# Mutating a nanobody against a STAS/SEC14 domain protein

The surface this nanobody covers joins the two ends of its target, a STAS/SEC14 domain-containing protein from Pseudomonadota. An acidic stretch near the N-terminus lies on one side, and the last helix and its trailing loop lie on the other.

Target sequence: MSATFSIDTEPELDLVRITMAGLFTSEDIKAFYEARDAAHARLTCRRNWHLTINDLRGMKIQPQESVVRFQQMLGAPEYRSRRLAFVIGRTLARSQLQRALSERGPDTRCFDSVAEAEAWLFQGAIMGSLRAAG

Starting nanobody: EVQLVESGGGLVQAGESLRLSCAASGSLAGYVYIGWYRQPPGKQREGVAAIFQSGLELYAESVKGRFAISKANAKNTVYLQMNSLRPEDTAVYYCKVRTDTGGYWGQGTQVTVSS

This is the structural model for those sequences.
Amino acid sequence: MSATFSIDTEPELDLVRITMAGLFTSEDIKAFYEARDAAHARLTCRRNWHLTINDLRGMKIQPQESVVRFQQMLGAPEYRSRRLAFVIGRTLARSQLQRALSERGPDTRCFDSVAEAEAWLFQGAIMGSLRAAG
Amino acid sequence: EVQLVESGGGLVQAGESLRLSCAASGSLAGYVYIGWYRQPPGKQREGVAAIFQSGLELYAESVKGRFAISKANAKNTVYLQMNSLRPEDTAVYYCKVRTDTGGYWGQGTQVTVSS
């Protein structure tokens, strides 16, 4: 099963939306890195002011070498977002992800649904020129 | 694919109200959010309001308390109620829908507020 992904930037909301599915080889991860760089270039906010939601519900359990590469990607300080939400069901893939995220701290969380992820991401946040009511 | 048609724009006096409508072709059941953006004369487009599938509402600080976004699910339509309009609200207003496959924009409707 080949990897698929999409990365979309919503600069009006200071938001990056990512979807990932399948099993990633080293070449797939390299392509993902390049797409992430291009997507971040479309942001108009200062570095690290963006929010990120990453929908991983289609991801399979990854080989450990791929987990290490993803951890390195998440550790790159120039791409760190104010908050990072993952959408991934309660599966072995989620357990793998949570172990990989142990060093990220409270600004990174996993959720069962996009709605729950967005509620947490946007609570009290300024998004472009917008902010949540209440 | 979603197509959007805005309506309800026009010329009004300061202090008056307008209601903008955004009618969508196809189903909005799978939308992530629907929003209103505006482009004032000679300025970049800016966010005005958004409503997410969860019910979360976002507003620009300059319109908070005066504008209200809502969705009529049965009519596949999103509204922007604009009260206490000011000349600085003059702009072309665009509807945007975000789905899991991308963002779709309407062609815009002009709102002009005279003093």

Every structure and outcome here is a computed prediction, with no binding experiment behind it. Residues are numbered sequentially along each chain, not by an antibody scheme. Mutations are always in the nanobody, and each mutant is built on and compared with the incumbent, the best design so far.

1. Y33D changes a CDR1 tyrosine that hydrogen-bonds to target E10 and rests against E10 and L13. The mutation is predicted to be strongly deleterious. The mutant has no reliable bound arrangement to inspect, but aspartate probably loses the ring's packing while bringing a negative charge toward E10.

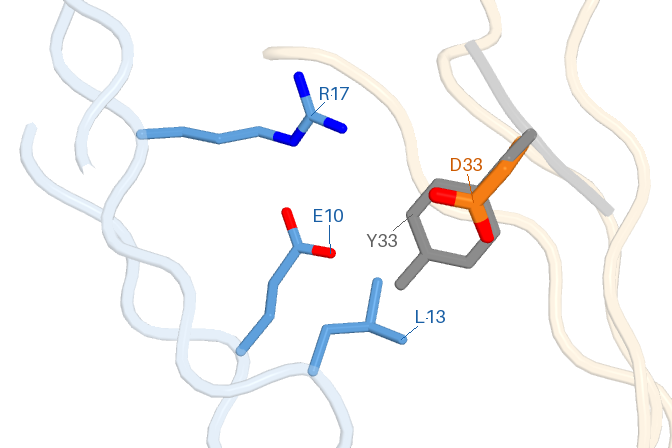
Y33D laid onto the incumbent's pose near target E10, L13 and R17, with the old side chain gray, the new one orange and target residues blue. The close-ups each come from a single predicted structure, whose polar contacts are dashed; the text counts only contacts that most of the models share.

2. Y31F/V32L alters neighbors in CDR1: Y31 has no persistent contact, and V32 only grazes target R17 and E118. Computed binding goes up sharply, and this mutant becomes the incumbent. F31 still has no lasting partner, while L32 settles against target V114. Elsewhere, nanobody R98 stops packing against target D8, and W105 against E12. Leucine's longer hydrophobic reach is a plausible explanation, though the two mutations are not tested separately.

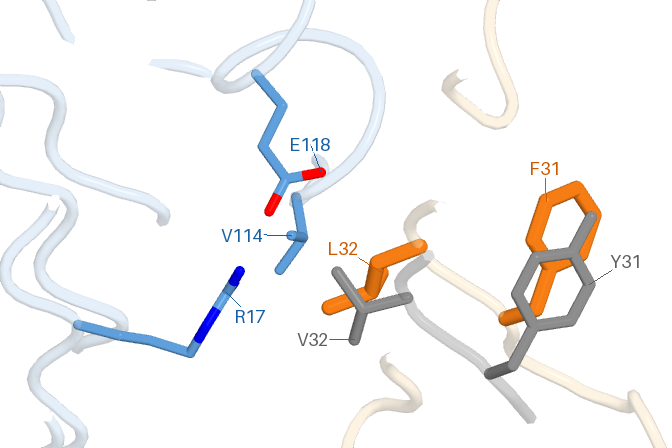
Y31F/V32L with target R17, V114 and E118.

3. S54N replaces a CDR2 serine that just brushes target A119. It is predicted to weaken binding greatly. The asparagine skims target A115 and A119, a small change that hardly explains so large an effect. A polar amide may be poorly compensated for losing water beside these alanines.

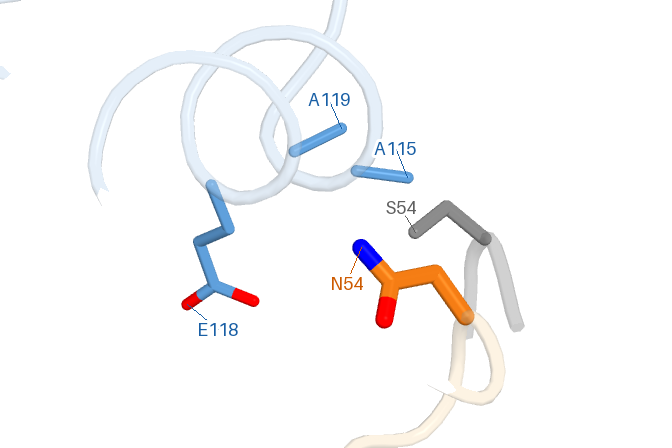
S54N beside target A115, E118 and A119.

4. L32T/L56H exchanges the CDR1 leucine on target V114 and a CDR2 leucine on target F122. The pair is predicted to destabilize the complex. T32 makes only glancing contact with target R17, V114 and E118, while H56 stays against F122 and hydrogen-bonds to its backbone. Looser packing at position 32 may be the cost, but either mutation could be responsible.

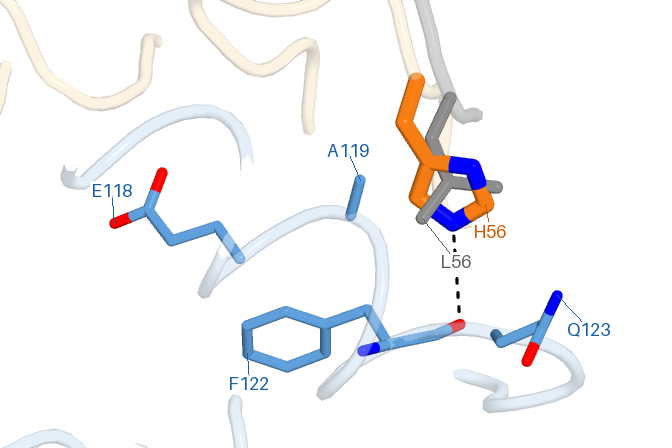
L56H with target E118, A119, F122 and Q123.

5. F52D/L58Q changes two CDR2 residues: F52 lies against target E118 and F122, and L58 against F122 and A125. Computed binding drops steeply, and the mutant cannot be placed on the target with confidence. Polar replacements probably strip the hydrophobic cover from F122, and aspartate may also repel E118. Their separate effects are unknown.

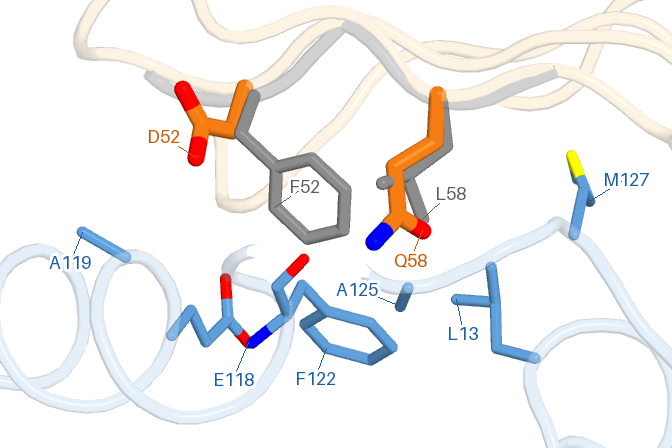
F52D/L58Q laid onto the incumbent's pose, near target L13, E118, F122, A125 and M127.

6. Y33R returns to the tyrosine that meets target E10 and L13. The substitution is predicted to be deleterious. Arginine forms salt bridges with target E10 and E118 and still touches L13, but it also sits near the target's positive R17. That repulsion and the loss of a flat ring may outweigh the new charge pairs.

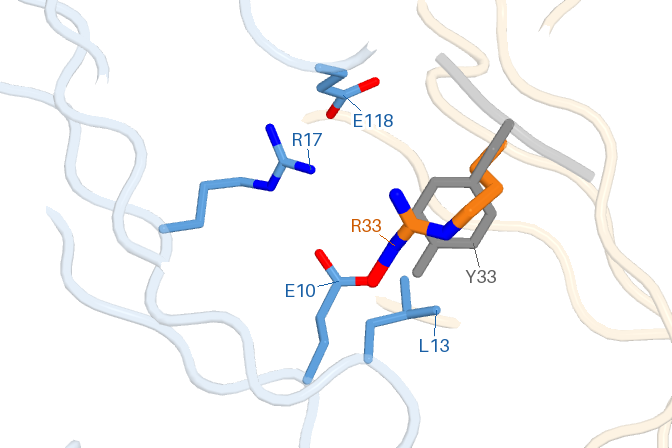
Y33R among target E10, L13, R17 and E118.

7. L56Y puts a larger, aromatic side chain in place of the leucine on target F122. Computed binding goes down. Y56 lies against target F122 and Q123 and hydrogen-bonds to the backbone of F122 and G124, while nanobody L58 picks up target I126. These added contacts do not explain the loss, although the earlier histidine mutant also gained a backbone hydrogen bond here without coming out ahead.

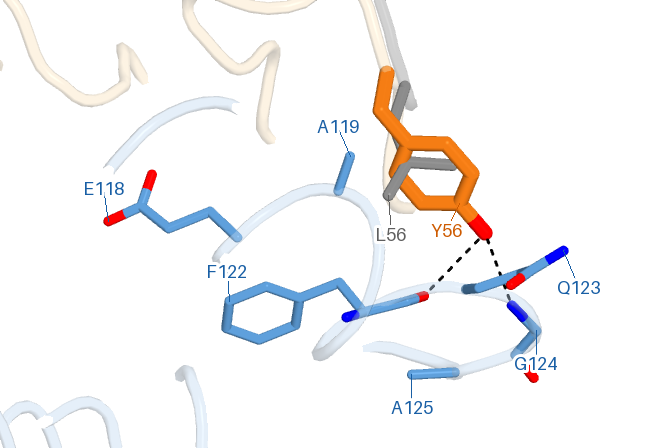
L56Y near target F122, Q123, G124 and A125.

8. Y33F/Q53N removes the hydroxyl from the tyrosine bonded to target E10 and shortens a CDR2 glutamine that rests on target A115. Together they are predicted to destabilize the complex severely, and no dependable binding geometry emerges. Phenylalanine cannot supply the tyrosine's side-chain hydrogen bond, which may matter, but asparagine could equally fall short of A115.

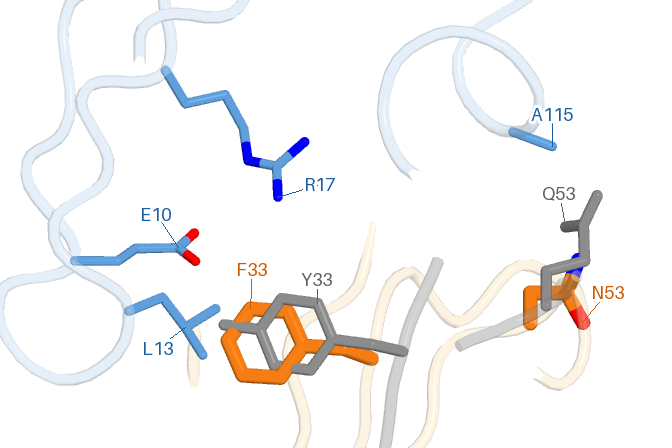
Y33F/Q53N laid onto the incumbent's pose, with target E10, L13, R17 and A115.

9. A50K lengthens a small CDR2 residue that touches target M127. The predicted effect is strongly deleterious. Lysine forms a salt bridge with target E12 and lies along L13 and M127, but nanobody R98 loses its salt bridge with target E10. A long, charged side chain probably fits poorly between these hydrophobic residues and disturbs the nearby pairing.

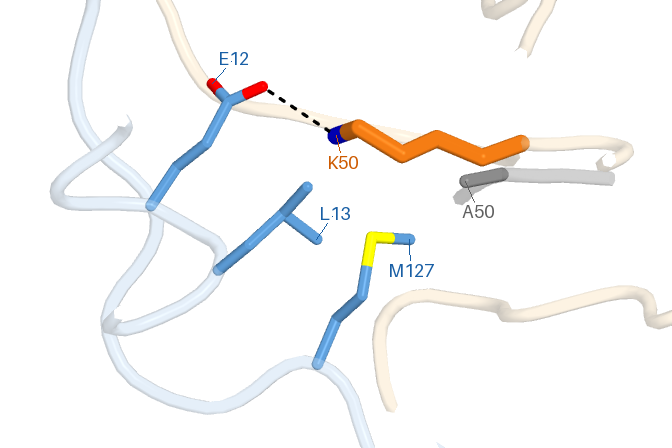
A50K with target E12, L13 and M127.

10. L32V/Y33R changes both the leucine on target V114 and the tyrosine on E10 and L13. The combination is predicted to be about neutral, and the incumbent stays. V32 nestles against target V114, A115 and E118, while R33 makes the same contacts as before. Nanobody K96 gains a salt bridge with target E10, and D100 one with R57, as R98 loses its bridge to D8. Since Y33R alone is unfavorable, valine appears to compensate in this setting, perhaps by letting the loops resettle.

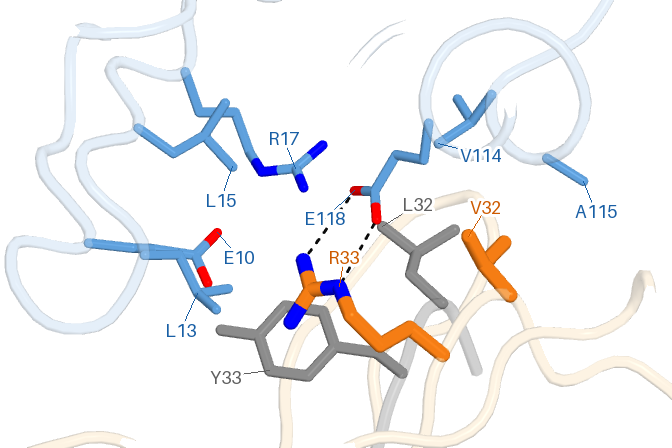
L32V/Y33R near target E10, L13, R17, V114, A115 and E118.

11. D100E adds a methylene to a CDR3 aspartate that has no consistent partner in the incumbent. This is predicted to strengthen binding, and the mutant takes over as incumbent. E100 forms a salt bridge with target R57, and nanobody L32 now also leans on target E118. The extra length probably makes R57 easier to reach, enough to offset the nearby negative charge of target D55.

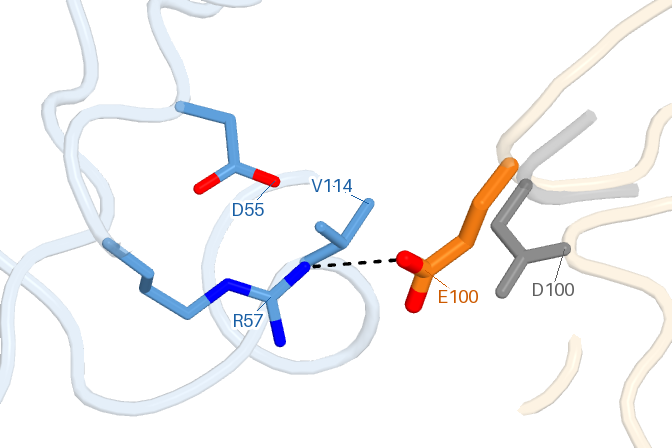
D100E with target D55, R57 and V114.

12. S54L revisits the CDR2 serine in light contact with target A119. The mutation is predicted to be beneficial and is carried forward. Leucine lies against target A115 and E116 on the last helix. It is similar in size to asparagine, so the opposite outcomes suggest that this spot rewards nonpolar surface rather than bulk alone.

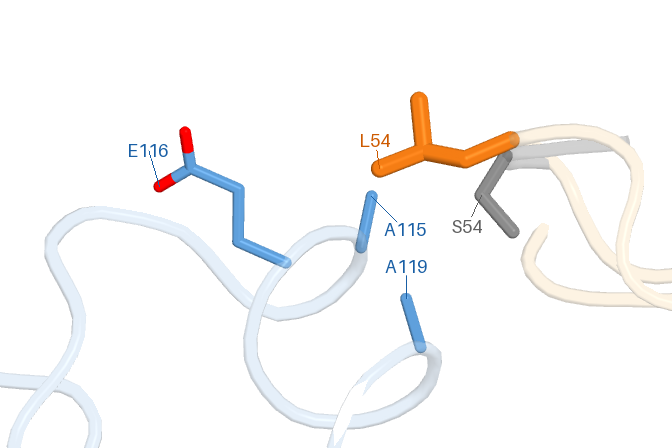
S54L beside target A115, E116 and A119.

13. L54P/Y59T replaces that leucine on target A115 and E116, along with a CDR2 tyrosine whose backbone hydrogen-bonds to the backbone of target M127. Computed binding falls a long way. P54 has no lasting contact, and the nanobody shifts. T59 pairs with the backbone of target R131 instead, and nanobody G47, E57 and L58 engage target S129, A133 and L130, respectively, much as in the starting design. Nanobody Y37 and A50 let go of target M127, and Q53 leaves A115. Proline may distort the loop, but threonine could also drive the rearrangement.

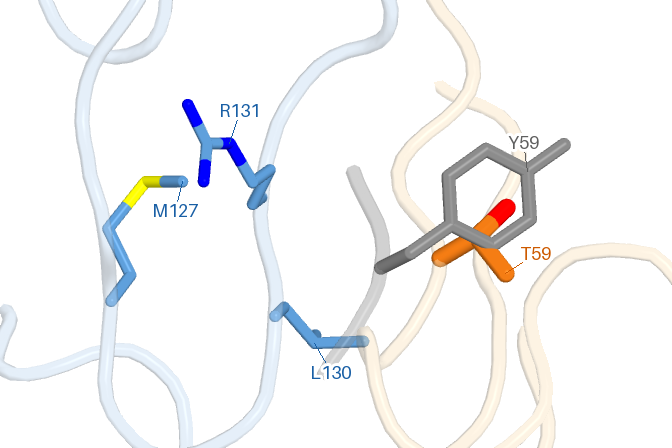
Y59T with target M127, L130 and R131.

14. G103S gives a side chain to a CDR3 glycine with no regular target contact. Computed binding is essentially unchanged, so the incumbent is kept. Serine finds no partner either, and a new salt bridge between nanobody K96 and target E10 brings no evident gain. The position probably lies outside the working interface.

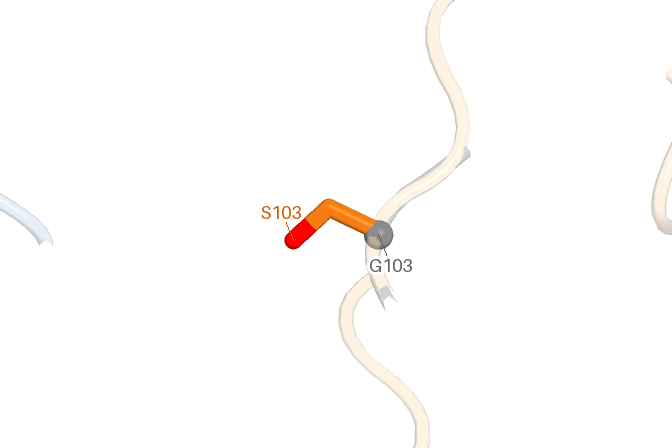
G103S, with no target residue near enough to draw.

15. L32D puts a charge where leucine rests on target V114 and E118. It is predicted to weaken binding. Aspartate forms a salt bridge with target R17, but it gives up V114 and sits against the negative E118. Nanobody E100 also moves away from target D55. Lost hydrophobic contact and repulsion from E118 likely cost more than the bridge returns.

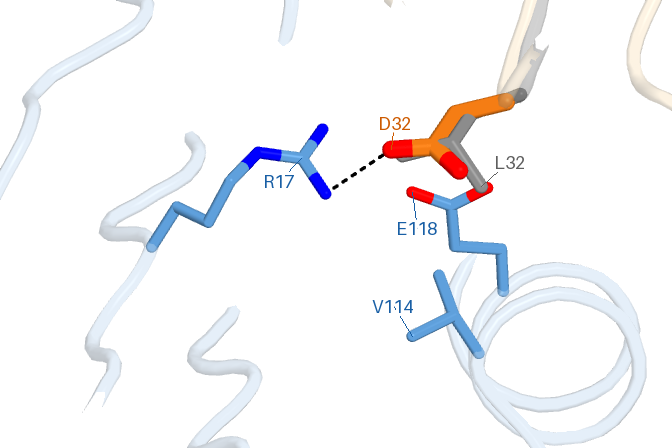
L32D among target R17, V114 and E118.

The best design overall is mutant 12, which carries Y31F/V32L/S54L/D100E. Its interface is modelled with confidence, and its predicted binding is far better than that of the starting nanobody.

Final sequence: EVQLVESGGGLVQAGESLRLSCAASGSLAGFLYIGWYRQPPGKQREGVAAIFQLGLELYAESVKGRFAISKANAKNTVYLQMNSLRPEDTAVYYCKVRTETGGYWGQGTQVTVSS

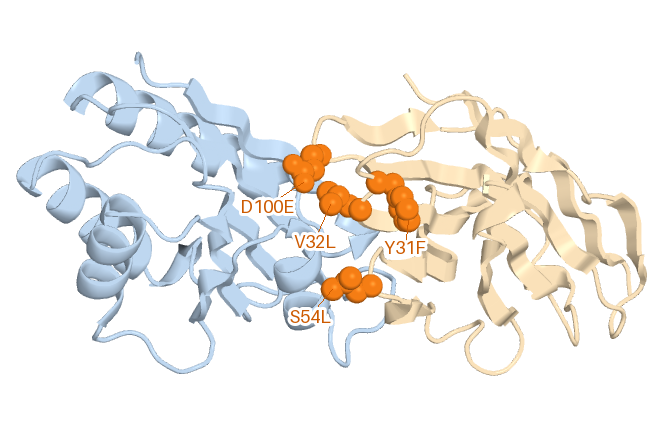
The final complex, with the target pale blue, the nanobody pale orange and the side chains that differ from the start as orange spheres.

The predictions favor a binder that covers the target's last helix and following loop with mostly nonpolar side chains. Nanobody L32 covers target V114 and E118, and L54 covers A115 and E116, next to Q53 on A115. Nanobody F52, L56 and L58 surround target F122. Target M127 meets nanobody Y37, L58 and the small A50, and pairs with the backbone of Y59.

At the acidic N-terminal patch, the predictions favor tyrosine at nanobody position 33, which both hydrogen-bonds to target E10 and packs against L13. Nanobody R98 bridges to target D8 and E10 in the final model, though it is never mutated. At position 100, glutamate reaches target R57 and fares better than aspartate.

The predictions argue against aspartate at nanobody positions 32 and 33, lysine at 50, asparagine at 54, tyrosine at 56, and making 52 and 58 polar together. On this surface, a new salt bridge or hydrogen bond looks most useful when it costs no existing hydrophobic packing.